Substitutions in a minibinder against a Streptomyces STAS domain-containing protein

The target, from a Streptomyces STAS domain-containing protein: MDRQTVGSVNRGRLRVGVRTEGRSEIVTVAGELDHHTAELLRAPLDDALEQGRARLVIDCSQLEFCDSTGLNVLLGARLKAEAAGGGVHLVSMLPVVARVFEITGADAVFTVHGSMEDALTD

The starting minibinder, 94 residues long: SEEEERREKDRKLLKRVFSNPGNLNFLIEGVKPKIRKANKERIEKLSDEELKEIIRKRFDEFIEKYFGLESEDGKALRKEVEKNIDKIVKIVRQ

The two are predicted to dock like this:
């Protein structure tokens, strides 16, 4: 579990890394999250939830694009995490992704932080 | 104008966002609190048909703002809303 390193799930245009910090499962995403790459993120989120790690923190600082499939993966993770008593925290979104969230209303659906420090102390 | 340039940038971005098969679940969850806030205690008293009209209007406002109701993309999104309208009603009531 704790031995999965950044880049071990590196297929195509998305890289996903996972680490545990305190009570939080931190998932780092880099590249483009879309219908081609969505499984690379969905699988580790589902795995964390199945292991009882319901406080998910997704580091979006290198996430360059997110389409409707990617938004649905994040929504699914939020619903499962909240049902398990936790939640999904999105951190450090870049301007293009932040604009997608703003236009679609997704920014009202998720807990969004400007920094990792804020997400970890919330 | 700057507003027209921003609207065009938003339209192109949204075309990429919706260019692949997906569903509207995230949009539905995003509009749910807005519809419930605007209709507060009345929502439980509205018929399904009355609520459908409110939902259609809210999505038409979104579609007009970013796509235009007469555009091919706008028509396609409107069709997706109608295809899912019964599901959306259920989600909004929850």
């Amino acid at each position: 579990m704790d031995r999965q390193t950044v880049g071990s799930v590196n297929r195509g245009r998305l890289r996903v890394g996972v680490r545990t910090e305190g009570r939080s499962e931190i998932v780092t995403v880099a590249g483009e999250l879309d219908h081609h790459t969505a499984e690379l993120l969905r699988a580790p989120l589902d795995d964390a939830l199945e292991q009882g790690r319901a406080r998910l923190v997704i580091d979006c600082s290198q996430l360059e694009f997110c389409d409707s499939t990617g938004l649905n993966v994040l929504l699914g993770a939020r619903l499962k995490a909240e049902a398990a008593g936790g939640g999904v925290h999105l951190v450090s979104m870049l301007p293009v992704v932040a604009r997608v969230f703003e236009i679609t209303g997704a920014d009202a659906v998720f807990t969004v932080h400007g920094s990792m420090e804020d997400a970890l102390t919330d | 104008s700057e507003e027209e340039e921003r609207r065009e940038k938003d339209r192109k971005l949204l075309k990429r966002v919706f260019s692949n098969p997906g569903n509207l679940n995230f949009l539905i969850e995003g509009v749910k609190p807005k519809i419930r806030k605007a209709n507060k205690e009345r929502i439980e008293k509205l018929s399904d048909e009355e609520l459908k009209e409110i939902i259609r209007k809210r999505f038409d406002e979104f579609i007009e703002k970013y796509f235009g109701l007469e555009s091919e993309d706008g028509k396609a999104l409107r069709k997706e809303v109608e295809k899912n309208i019964d599901k959306i009603v259920k989600i909004v009531r929850q």

The site is largely helical, with the target's nonpolar F65, L71, L75, V100 and I103 lying among polar S68, N72 and T104 and charged E32 and R99. The binder meets it with helices 1, 2 and 4 and the loop after helix 1. All structures and binding outcomes here come from computation, not measurement. Each round modifies the running best, initially the starting design, and is compared with it.

What does D10N/E29D do in binder helices 1 and 2? It is predicted to weaken binding greatly and is dropped. Binder D10 forms a salt bridge with target R99 and touches I103, while binder E29 rests against target L75. Asparagine removes a charge and aspartate shortens the reach, so either could be responsible, but the variant has no reliable pose to inspect.

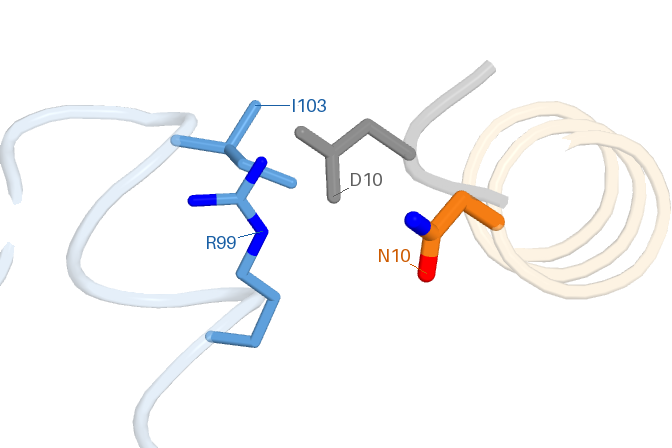
Binder D10N beside target R99 and I103, with the old side chain gray, the new one orange and target residues blue. In every panel, a dashed line is a polar contact in that particular model; the text counts only contacts that most of the models share.

How does E29Y/K40G fare? It is computed to be favorable and becomes the running best. Binder Y29 meets target L75 as the glutamate does, and an aromatic ring probably suits that leucine better than a charged group. Binder loop position 40 has no lasting target contact either way, though its share cannot be separated.

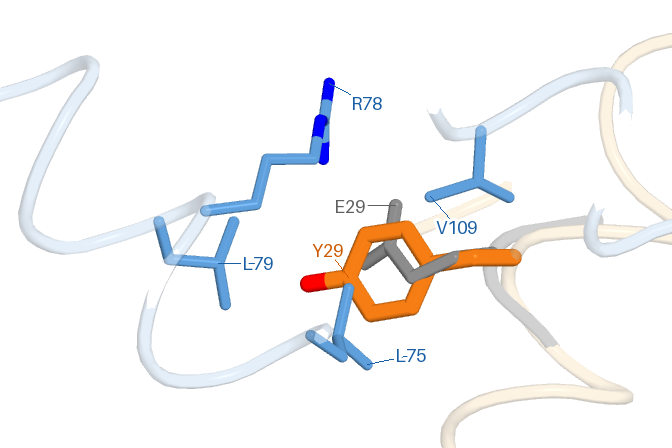
Binder E29Y with target L75, R78, L79 and V109.

What follows from R16H/K34H/F62V? The set is predicted to impair binding severely and is discarded. Beforehand, binder R16 pairs with target E32 and lies against F65, while target I103 is contacted by binder F62 and grazed by binder K34. The variant cannot be placed confidently, but a lost charge pair and thinner cover over I103 are plausible costs.

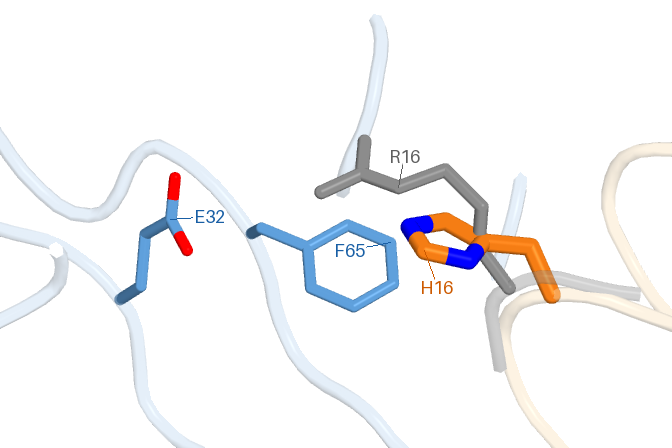
Binder R16H with target E32 and F65.

What happens with F26I/R36K/N39F, all in binder helix 2? This round is predicted to strengthen binding greatly, and all three substitutions are kept. In the running best, binder F26 touches target L71, A106 and F110. Isoleucine retains these and adds target V109, while binder N23 gains a hydrogen bond to target T69. The compact, branched side chain may fit this hydrophobic patch better. Binder positions 36 and 39 make no steady contact before or after, but this round does not isolate F26I.

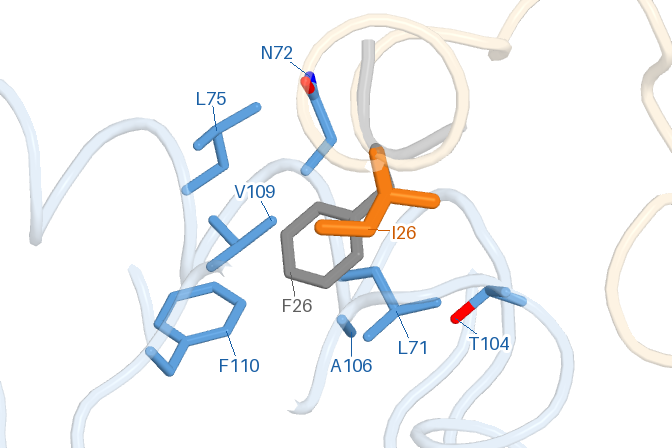
Binder F26I with target L71, A106, V109 and F110.

Does P21F/N25F/Y29L help or hurt? It is computed to be highly unfavorable, so the running best stands. Binder F25 gives up the asparagine's hydrogen bond to target N72, and binder L29 loses target L79 while picking up G105 and A106. Binder I26 trades target A106, V109 and F110 for T104, suggesting that helix 2 sits differently. Binder position 21 stays out of steady contact.

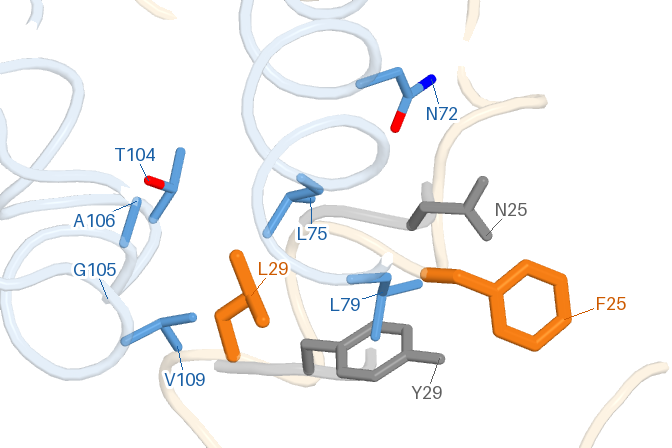
Binder Y29L and N25F with target N72, L75, L79 and V109.

What if I26F/G40K restores two starting residues? Binding is predicted to weaken sharply, and I26 and G40 stay. Binder F26 keeps target L71 but lies by S68 and T104 instead of A106, V109 and F110. It makes a backbone hydrogen bond to target N72, while binder N25 loses its own bond there. Since binder position 40 again has no stable contact, the result probably reflects the fit at 26.

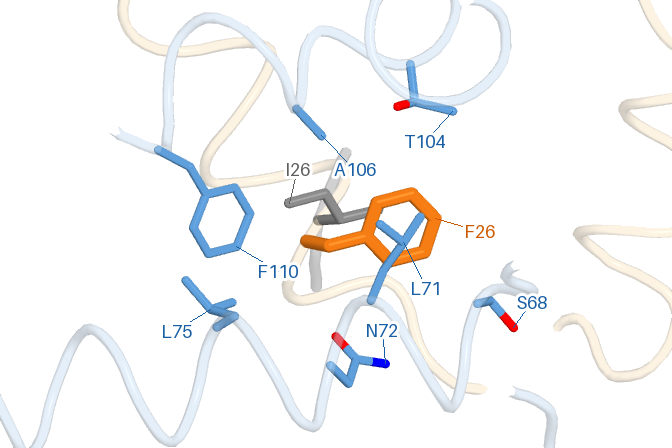
Binder I26F with target S68, L71, N72 and T104.

How does the design respond to D10T/I26G? The pair is predicted to impair binding greatly and is set aside. Binder T10 offers target R99 a hydrogen bond in place of a salt bridge and no longer touches I103. Binder G26, lacking a side chain, vacates the hydrophobic patch and only skims target L75 and T104. Binder V17, Y29 and P33 also lose packing against target S68, L79 and A108 respectively, so the loosening appears widespread.

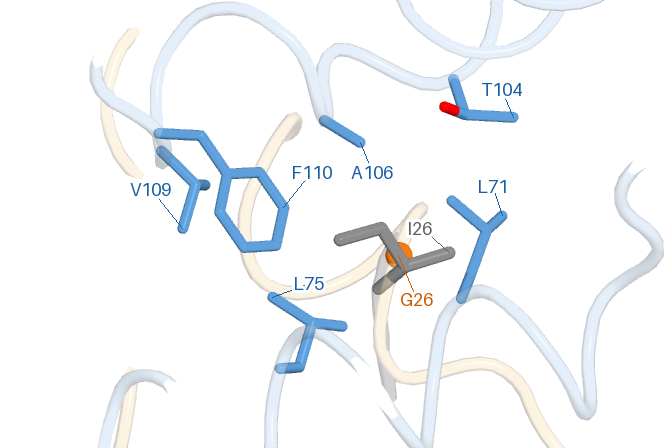
Binder I26G with target L71, A106, V109 and F110.

What is the effect of R16H/N25I? It is computed to be unfavorable and is not kept. Binder H16 still meets target F65 but has no salt bridge to E32, and binder L13 loses its contact with F65. Binder I25 leans on target N72 and L75 without the asparagine's hydrogen bond. The new nonpolar contact apparently fails to repay the lost polar pairings.

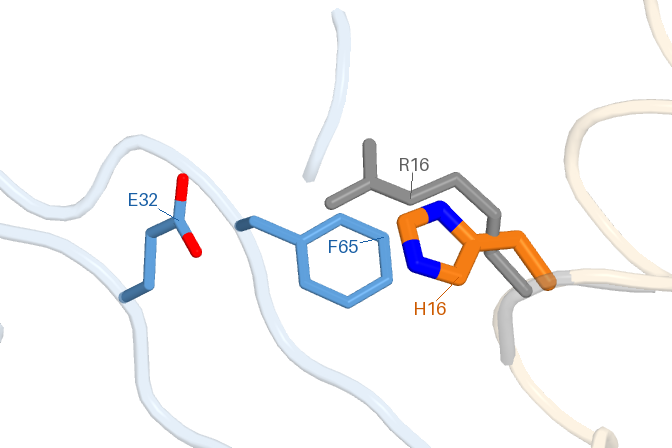
Binder R16H beside target E32 and F65.

What do the tryptophans of L13W/I26W bring? They are predicted to weaken binding severely and are rejected. Binder L13 nestles among target F65, R99 and V100, and binder I26 among target L71, A106, V109 and F110. No dependable pose emerges for the variant, perhaps because one or both spaces cannot hold such a large ring system.

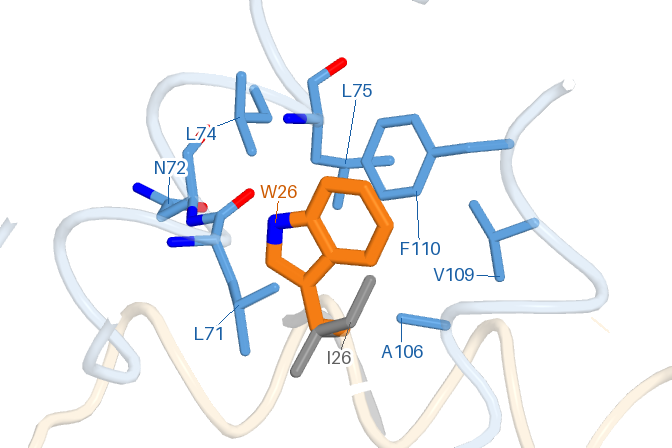
Binder I26W, overlaid on the earlier design's pose, with target L71, A106, V109 and F110.

Where does V17L/Y66F lead? It is computed to be strongly unfavorable, leaving the running best unchanged. Binder L17 preserves the backbone hydrogen bonding to target S68 and the contacts with D67 and V100, but loses valine's packing against F65 and S68. Binder position 66 touches target I103 with or without its hydroxyl. The visible changes suggest that leucine's longer shape fits poorly, although Y66F may contribute.

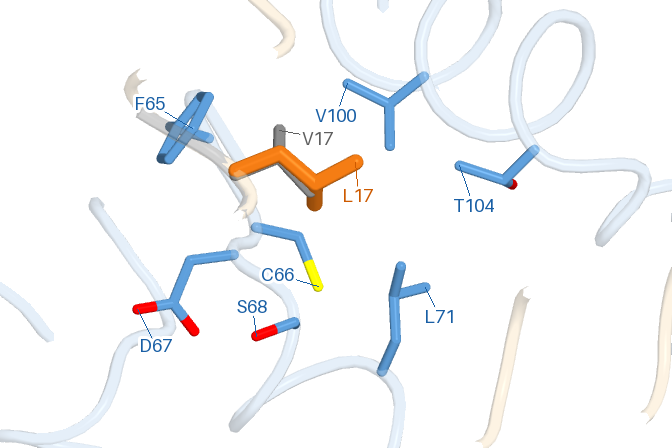
Binder V17L with target F65, D67, S68 and V100.

What comes of R16V/L27Y? The pair is predicted to impair binding heavily and is dropped. Valine cannot reproduce the salt bridge from binder R16 to target E32, and tyrosine may crowd the spot where binder L27 meets target T104. Both explanations are tentative, since the variant's placement is uncertain.

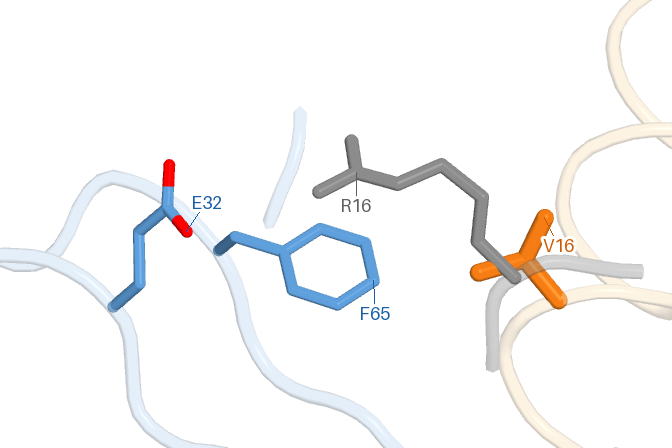
Binder R16V with target E32 and F65.

How does V17L/F18A/I26F compare? It is computed to be far less favorable and is discarded. With no trustworthy pose, only the old contacts offer clues. Alanine removes the ring that binder F18 lays against target S68 and T104, and the other substitutions may disturb packing around target F65 and V109, as in earlier rounds.

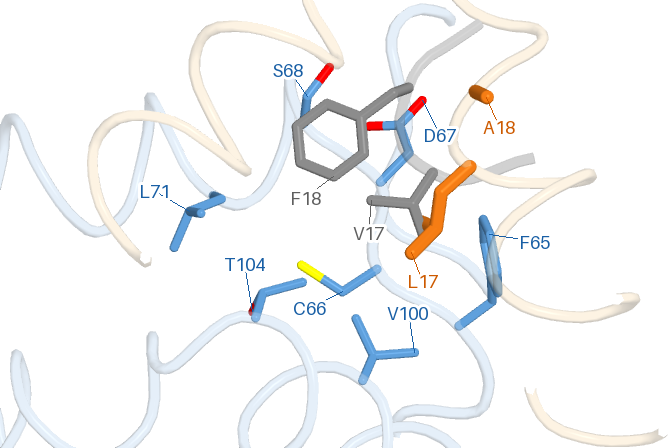
Binder V17L and F18A with target F65, S68, V100 and T104.

What about L13R/L27W? Binding is predicted to weaken greatly, and neither substitution is retained. Binder R13 touches target V96 and V100 but loses F65 and R99, possibly because its positive charge is unwelcome beside another arginine. Binder W27, despite its size, only brushes target T104, where leucine sits closely. Binder N25 also loses its hydrogen bond to target N72, and binder Y29 parts from target L79.

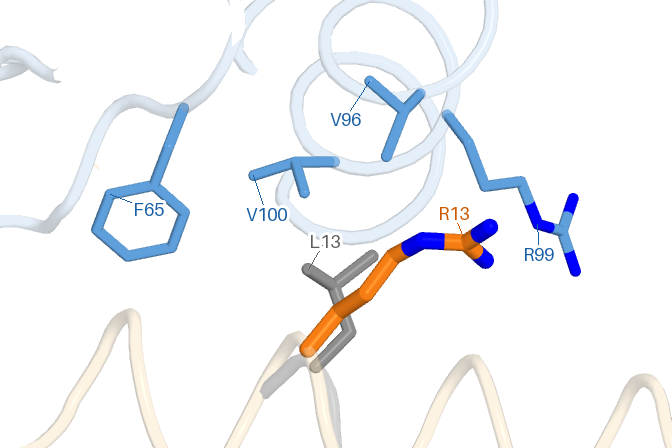
Binder L13R with target F65, V96, R99 and V100.

What results from I26R/P33M/Y66P? The set is computed to be very unfavorable and is not adopted. Beforehand, binder I26 occupies the hydrophobic patch, and binder P33 and Y66 touch target A108 and I103 respectively. The variant yields no reliable pose. Burying a charge in that patch is probably costly, and proline may distort binder helix 4.

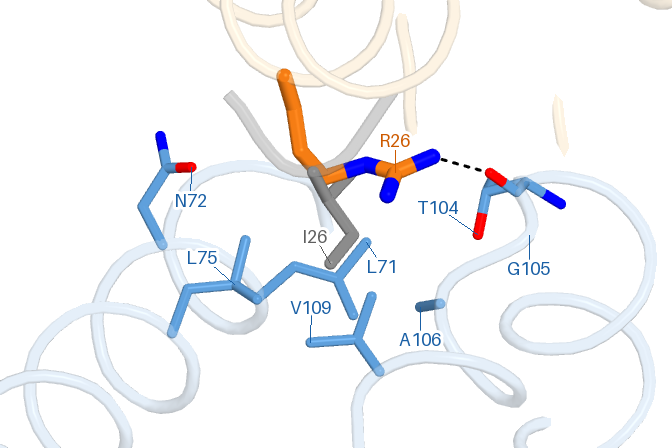
Binder I26R with target L71, L75, A106 and V109.

How does R16K/Y29L/P33A turn out? It is predicted to impair binding, so the running best holds. Binder K16 keeps a positive charge and touches target F65, yet makes no salt bridge to E32, suggesting that arginine's reach and geometry matter. Binder L29 retains target L75 and V109 but misses L79, and binder A33 hardly reaches target A108. Binder I26 exchanges target F110 for L75.

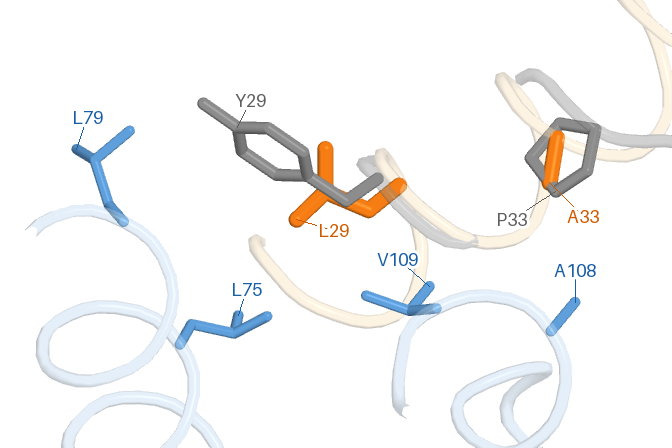
Binder Y29L and P33A with target L75, L79, A108 and V109.

What does N20A/N23A/L27H do in the binder's loop and helix 2? It is predicted to weaken binding sharply and is set aside. Binder A23 loses the hydrogen bond to target T69 and most contact with S68, while binder F18 and F62 come away from target S68 and I103 respectively. New hydrogen bonds involving backbone atoms link binder A20, G22 and H27 to target S68, N72 and T104 in turn, but they seem not to compensate.

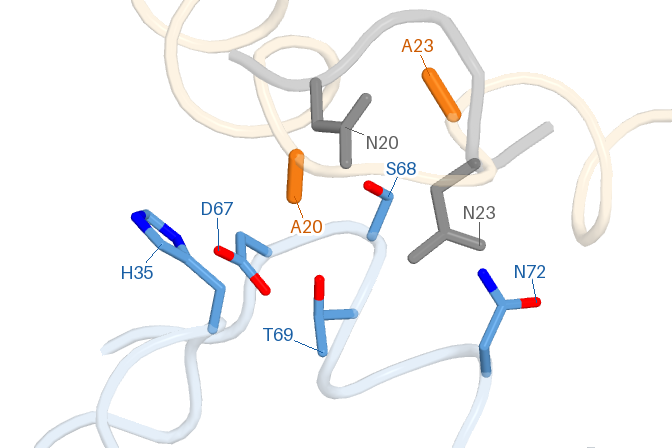
Binder N23A and N20A with target H35, S68, T69 and N72.

What is the outcome of R6Q/L24I/K90E? It is predicted to improve binding and becomes the running best. None of these binder positions has a steady target contact beforehand, and afterward only Q6 grazes target R99. Binder L13 gains target V96, while binder V17 loses packing against target S68 but keeps its hydrogen bonding. These small differences do not clearly explain the gain.

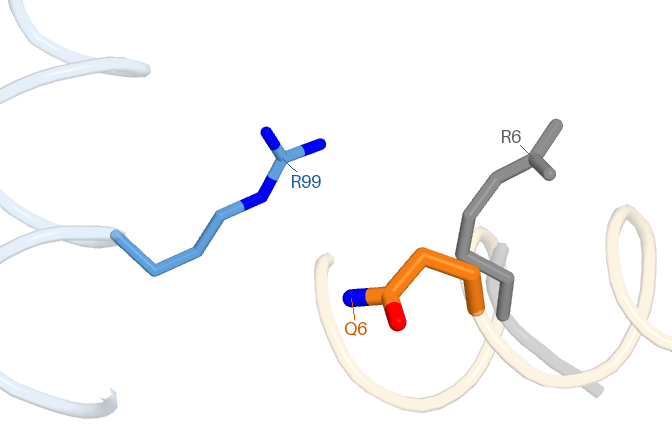
Binder R6Q with target R99.

How does L13A/N25M/I26L fare? It is computed to be highly unfavorable and is dropped. Binder A13 loses target F65 and R99 and only skims V96 and V100, and binder M25 loses the bond to target N72. Binder L26 keeps target L71 but swaps A106, V109 and F110 for S68 and T104. The pose shifts, breaking the backbone bonding between binder V17 and target S68. New hydrogen bonds from binder N23 and G30 to target S68 and T104 apparently cannot offset this.

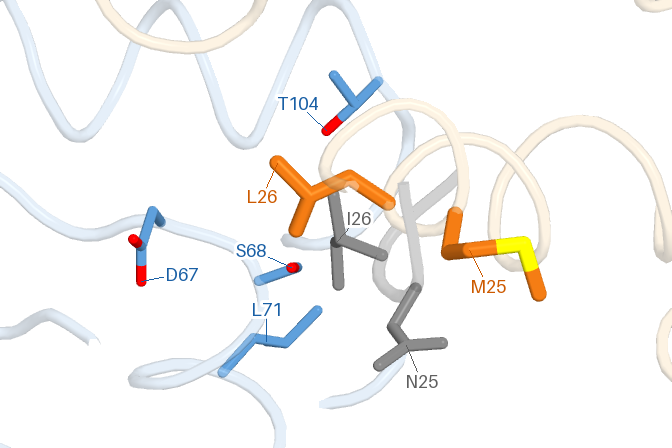
Binder I26L and N25M, with the old binder overlaid on the new pose, beside target D67, S68, L71 and T104.

The best design overall carries R6Q/L24I/F26I/E29Y/R36K/N39F/K40G/K90E. Its interface is modelled with confidence, and it is predicted to bind far better than the starting design.

Its sequence is: SEEEEQREKDRKLLKRVFSNPGNINILIYGVKPKIKKAFGERIEKLSDEELKEIIRKRFDEFIEKYFGLESEDGKALRKEVEKNIDKIVEIVRQ

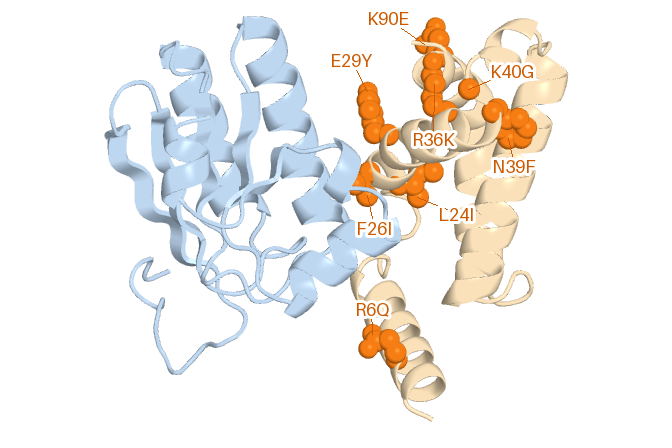
The whole final complex, with the target pale blue, the binder pale orange and side chains that differ from the start as orange spheres.

For this target, the predictions favor isoleucine at binder position 26, against target L71, A106, V109 and F110, and tyrosine at binder position 29, spanning target L75, L79 and V109. In helix 1 they favor binder L13 and V17 against target F65 and V100, with the valine's backbone bonded to target S68. Further nonpolar cover comes from binder L14, F62 and Y66 on target I103, binder F18 and L27 on target T104, and binder P33 on target A108. The favored polar partners are binder D10 and R16 for salt bridges to target R99 and E32, and binder N23 and N25 for hydrogen bonds to target T69 and N72.

Because the substitutions come in groups, these individual preferences remain inferences. Taken together, the predictions argue against removing those polar partners, lengthening binder V17, putting rings at binder position 27, or giving binder positions 13 and 26 side chains that are tiny, bulky or charged.